The target was an excisionase family DNA binding protein from Kineococcus xinjiangensis.

Target sequence: MVGMTRHLDALFDCYGPHLTINDLMAILGVSRATAYKLVQHGEVPAYRVGSSWLILRDEVREHLAAGSNQTGGQPALGEGDSDPA

Starting nanobody, numbered sequentially along the chain: QVQLQESGGGLVQAGGSLRLSCAASGTIFYTQFEGWYRQAPGKEREFVAAILNDGKTIYADSVKGRFTISRDNAKNTVYLQMNSLKPEDTAVYYCAVLEISGISQQVYDYWGQGTQVTVSS

Here is the predicted structure of the unmutated complex.
């Protein structure tokens, strides 16, 4: 491995190339039921293979990175002004 | 919002020990992944150690057996115990926290300002 590692990268390097539902629970801090719902609703990338889900570590990592307000550093913007209702 | 404050750096002779602390304050979401990185002059910042939410620890090969990361959840503080220090460990050490909201899947990286560790030969 060469170059800088995002702190997010260090987390995912702890896992093999396929994630289990238990791995998702640990990474996202959610219940088993919530982890299944996220996968089933397409909110976390996964592939249906027979009766099971194939969850690819690198796709989940980049999914989370794309949802970040800051990639590999300090937040780019703090929370902005609240929007009036 | 998480704010990080490192402490415990300083000057120490080769073979000595230091304990770094990283105190976190502010709102903590569902998952927390704490780590230490270091940057020597003229070099890129490199990974040193991390601790996962479930307590599993990870170390760079260069510090295995000499450094120990631990977390005190009651104090919201992460420690890096550095033993058998070598001149090559000289660097600014940064604390980092990965804050994840599992429901909204928002991810935030927070970094401390750094603490200088200088190991004299």

All structures and binding outcomes here came from computation, not experiment.

The first variant was Phe33Ala+Leu52Ala+Asp109Glu, one substitution per CDR. Phe33 had contacted target His7, Ala10 and Leu11, Leu52 had met target Leu11 and Cys14, and Asp109 had only grazed the surface. Together they raised predicted affinity, making this the template. In a shifted pose, the alanines kept fewer contacts, while Glu109 lay against target Arg6 and His7 and hydrogen-bonded to the His7 and Leu8 backbone. That suggested a carboxylate capping the start of a helix, although no substitution was tested alone.

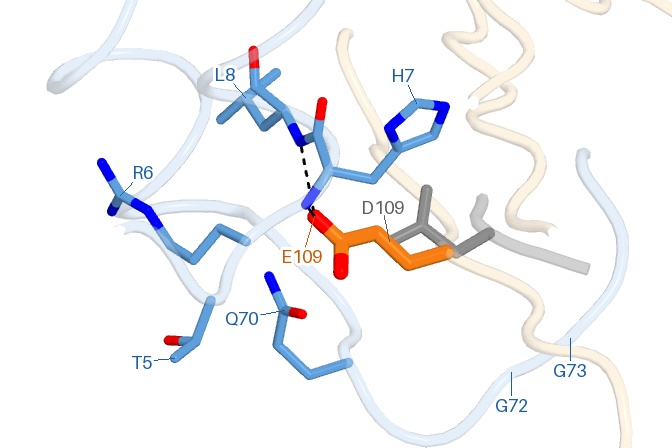
Asp109Glu near target Arg6, His7 and Leu8, with the old side chain gray, the new one orange and target residues blue. Dashes in these pictures mark polar contacts in a single prediction; a bond that most other predictions lack is treated as absent in the text.

Lys56Val+Tyr110Ile changed a CDR2 lysine resting on target Cys14 and Tyr15 and a CDR3 tyrosine brushing target Gln74. Predicted affinity turned out far lower, with no reliable pose. Valine may have lacked lysine's reach, but either change could have been responsible.

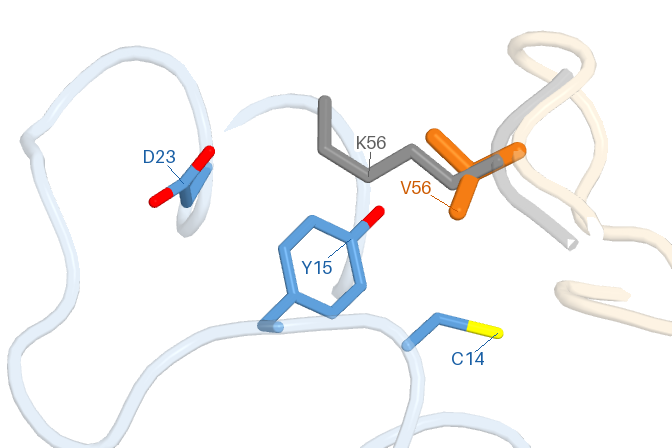
Lys56Val laid onto the template's pose, near target Cys14, Tyr15 and Asp23.

Gly102His+Ile103Val+Gln105Glu altered the middle of CDR3. Gly102 had shared a backbone hydrogen bond with target Leu28, Ile103 had skimmed target Val30, and Gln105 had hydrogen-bonded to target His63 and the Glu43 backbone. The set was a large setback for predicted binding, and the complex could not be modelled confidently. Crowding at the glycine or repulsion from target Glu43 were plausible causes.

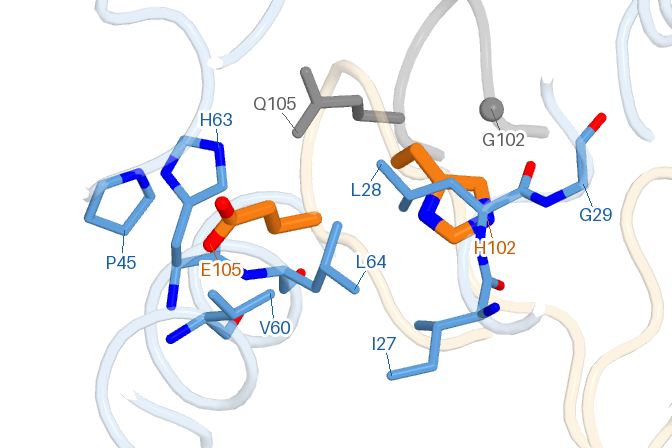
Gly102His and Gln105Glu laid onto the template's pose, near target Leu28, His63 and Leu64.

Glu109Asn replaced the glutamate bonded to the target's His7 and Leu8 backbone. Relative to the template, it lowered predicted affinity. Asn109 hardly reached the target, the pose moved, and binder Ala33 lost its bond to target His7. Since the original aspartate had also made little contact, glutamate's length probably mattered, perhaps along with its charge.

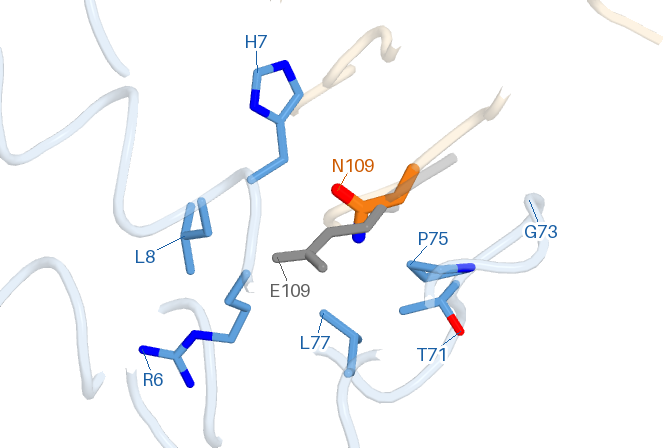
Glu109Asn near target Arg6, His7 and Leu8.

Gln105Leu+Val107Tyr exchanged the hydrogen-bonding glutamine and a valine lying against target Leu8, Leu64 and Ser68. Computed affinity came out higher, and this became the template. Leu105 nestled among target Leu28, Leu38, Glu43, Val44 and Leu64, while Tyr107 kept valine's contacts and added target Ala65. Covering this largely hydrophobic surface apparently outweighed the lost hydrogen bonds, though the credit belonged to the pair.

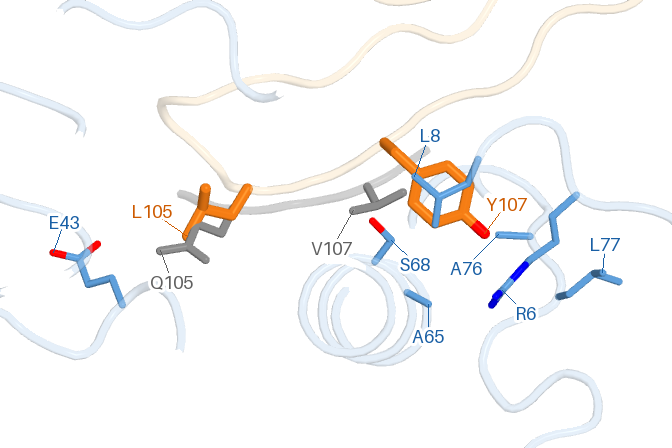
Gln105Leu and Val107Tyr with target residues including Leu8, Glu43, Ala65 and Ser68.

In Gly35Glu+Ala50Asp+Ile58Trp, the CDR1 glycine had made a backbone bond to target His7. In CDR2, Ala50 had lightly touched target His7 and Ala10, and Ile58 had rested on target Asp13 and Cys14. Predicted binding suffered a large setback, leaving no trustworthy pose. Two carboxylates and a bulky ring may have been too much to fit against this helix.

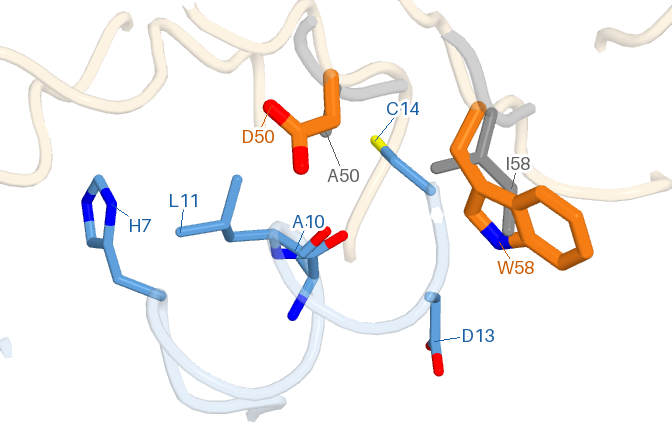
Ala50Asp and Ile58Trp near target His7, Ala10, Asp13 and Cys14.

Val97Arg+Leu98Tyr+Gly102Met replaced a valine grazing target His7, a leucine against target His7, Leu8 and Leu11, and the glycine bonded to target Leu28. The combination lowered modelled affinity. Arg97 remained marginal, Tyr98 added a bond to the target's Ile27 backbone, and Met102 traded the Leu28 bond for contact with target Val30 and Leu38. The pose shifted and binder Leu105 lost much of its packing, which probably cost more than was gained.

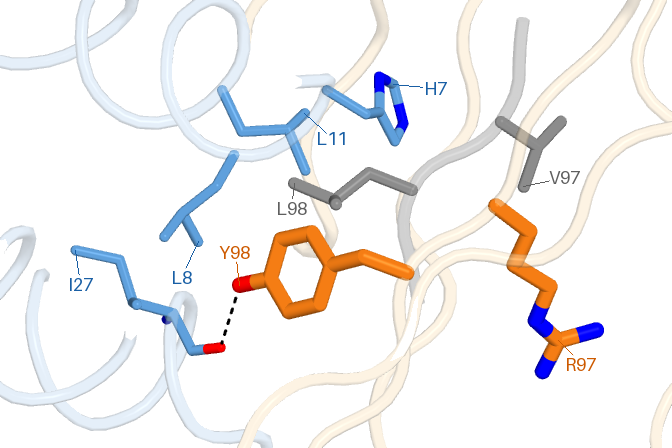
Val97Arg and Leu98Tyr near target His7, Leu8, Leu11 and Ile27.

Glu99Arg reversed the charge of a CDR3 residue with no consistent target contact. Predicted affinity turned out higher, and the substitution joined the template. Arg99 lay along target Gly80 and Asp83, bonding to their backbones, and in the adjusted pose binder Gln32 bonded to the target's Ile27 backbone. A positive side chain likely suited the target's acidic tail better than a negative one.

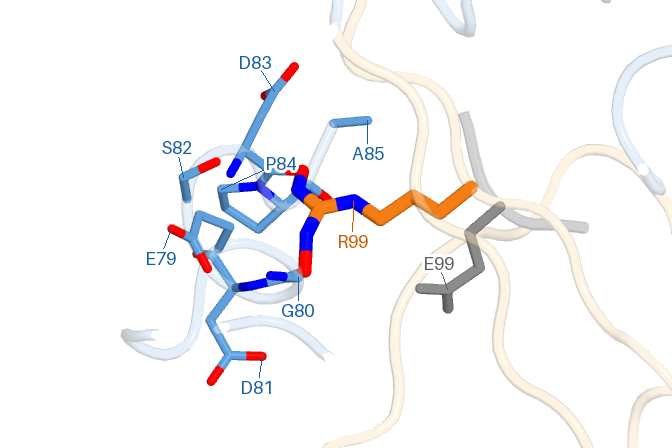
Glu99Arg beside the target stretch from Glu79 to Ala85.

Glu34Thr+Ile103Leu+Tyr108Ala changed two residues that merely brushed target His7 and Asp83, respectively, and a CDR3 tyrosine lying on target Gln70, Glu79 and Gly80. It was a major setback for predicted binding, with no dependable pose. The tyrosine had the most contact to lose, but its effect was not isolated.

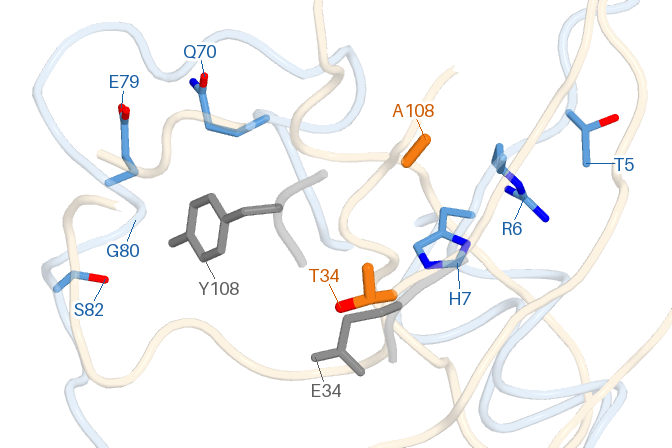
Glu34Thr and Tyr108Ala laid onto the template's pose, near target His7, Gln70, Glu79 and Gly80.

Ala33Val+Gly35Ser+Ala96Thr enlarged three small residues whose backbones all bonded to target His7. Predicted affinity fell far below the template's. Thr96 still hydrogen-bonded to that histidine, but Val33 and Ser35 did not, and framework Tyr37 lost its bond too. Binder Gly102 also let go of target Leu28. Despite a few new contacts elsewhere, the added bulk seemed to disrupt a snug histidine pocket.

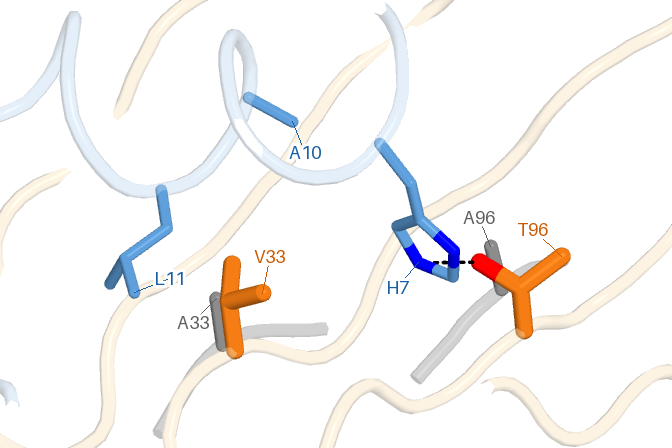
Ala33Val and Ala96Thr near target His7, Ala10 and Leu11.

Ile100Phe replaced a CDR3 isoleucine packed against target Leu28 and Leu64. Modelled affinity came out lower. The ring additionally reached target Leu8 and Ile27, but binder Gln32 and Gly102 lost their bonds to the target backbone, and binder Leu98 left target Leu11. Accommodating phenylalanine apparently displaced its neighbors.

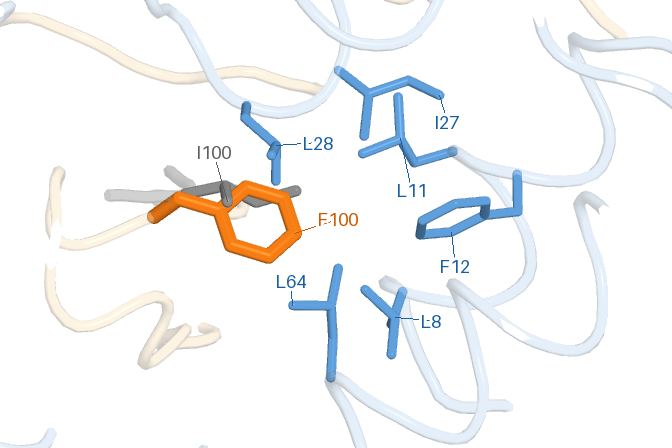
Ile100Phe among target Leu8, Ile27, Leu28 and Leu64.

Phe29Thr+Ile100Val+Ile103Met shortened that same isoleucine and changed two residues that only skimmed target Asp81 and Asp83. This was a setback for predicted binding. Val100 kept both leucine contacts, Thr29 and Met103 touched little or nothing, and binder Gln32 lost its bond to target Ile27. Valine may have filled the space less well, but the contacts gave no clear explanation.

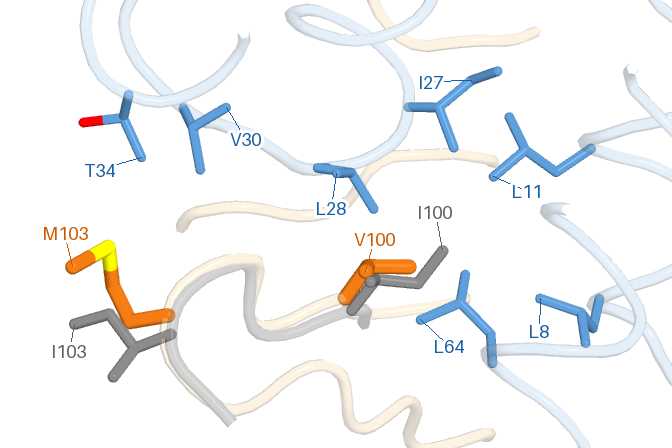
Ile100Val and Ile103Met near target Leu28, Val30, Thr34 and Leu64.

Tyr107Gln removed the ring lying against target Leu8, Leu64 and Ser68. Against the template, it reduced predicted affinity. Gln107 kept the backbone bond to target Ser68 but lost Leu64, and binder Gln106 came away from Ser68. Valine and tyrosine had both reached that leucine, suggesting a need for nonpolar surface here.

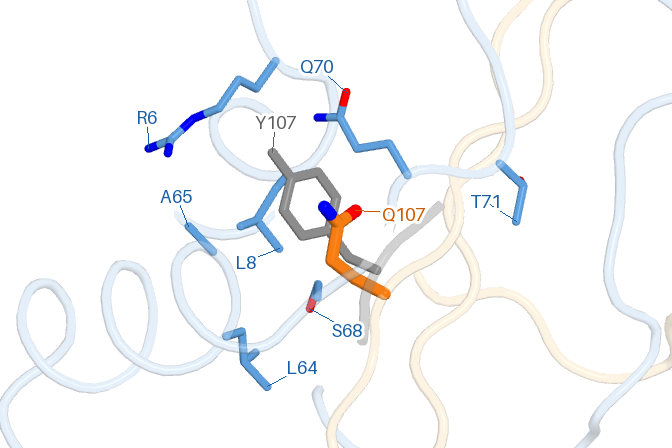
Tyr107Gln near target Leu8, Leu64 and Ser68.

Ser104Arg+Tyr108Ala changed a CDR3 serine with no stable contact and the tyrosine on target Gln70, Glu79 and Gly80. Computed affinity turned out much lower, and no convincing pose emerged. Both variants carrying Ala108 had now behaved this way, casting suspicion on it without proving the case.

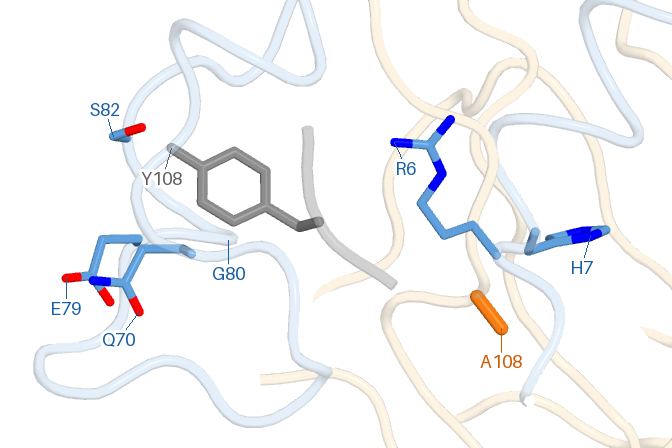
Tyr108Ala laid onto the template's pose, near target Gln70, Glu79 and Gly80.

Ser101Asn+Gln106Thr+Tyr108Thr replaced a serine grazing target Leu28 and Asp83, a glutamine that bonded to the target's Gly67 backbone and touched Ser68, and the same tyrosine. The change was roughly neutral for predicted binding, so the template stayed. Thr106 kept only target Ser68, while Asn101 and Thr108 made no lasting contact. The tyrosine's contacts therefore looked dispensable, and losing them could not by itself explain the Ala108 results.

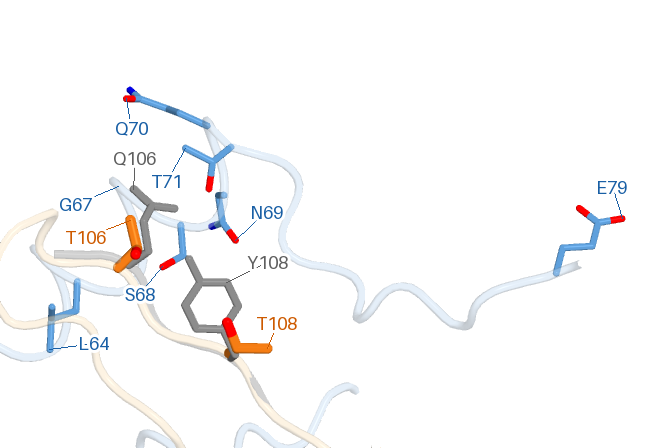
Gln106Thr and Tyr108Thr near target Gly67, Ser68, Gln70 and Glu79.

Ile58Ala+Ser104Arg trimmed the isoleucine on target Asp13 and Cys14 and again replaced the idle serine. Predicted affinity stayed near baseline, and the pair was not kept. Ala58 retained both contacts, and Arg104 formed a salt bridge with target Asp81 without evident net benefit. Arginine was tolerated here, which pointed further toward Ala108 as the earlier problem.

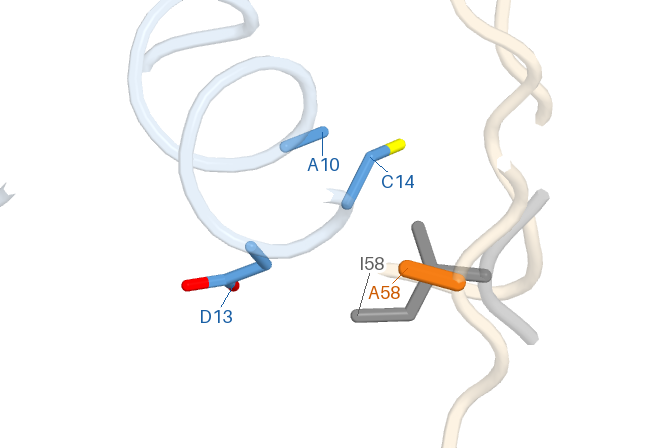
Ile58Ala near target Ala10, Asp13 and Cys14.

The best design carried Phe33Ala+Leu52Ala+Glu99Arg+Gln105Leu+Val107Tyr+Asp109Glu. Its predicted binding was far better than the starting nanobody's, with moderate confidence in the modelled interface.

Final sequence: QVQLQESGGGLVQAGGSLRLSCAASGTIFYTQAEGWYRQAPGKEREFVAAIANDGKTIYADSVKGRFTISRDNAKNTVYLQMNSLKPEDTAVYYCAVLRISGISLQYYEYWGQGTQVTVSS

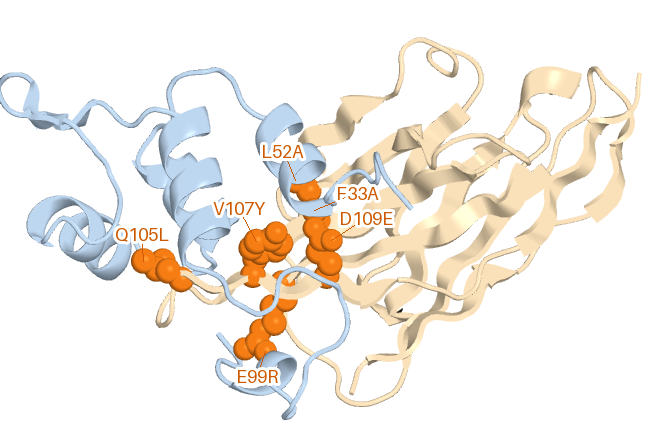
The final complex, with the target pale blue, the binder pale orange and side chains that differ from the start as orange spheres.

Overall, the predictions favored enclosing target His7 with small binder residues at 33, 35 and 96, supported by Tyr37, with Glu109 long enough to reach the adjacent target backbone. Against the hydrophobic surface formed by target Leu8, Leu11, Leu28 and Leu64, they favored well-fitted nonpolar side chains: binder Leu98, Ile100, Leu105 and Tyr107, with Gly102 preserving its backbone bond. The target's acidic tail suited arginine at binder position 99, though another at 104 brought no clear gain.

The models disfavored crowding the histidine pocket, an aromatic ring at binder position 100, asparagine at 109 and glutamine at 107. Less certainly, because other substitutions came along, they also argued against replacing binder Lys56 or Gly102 and against alanine at 108. New contacts tended not to pay when they displaced existing backbone bonds or hydrophobic packing.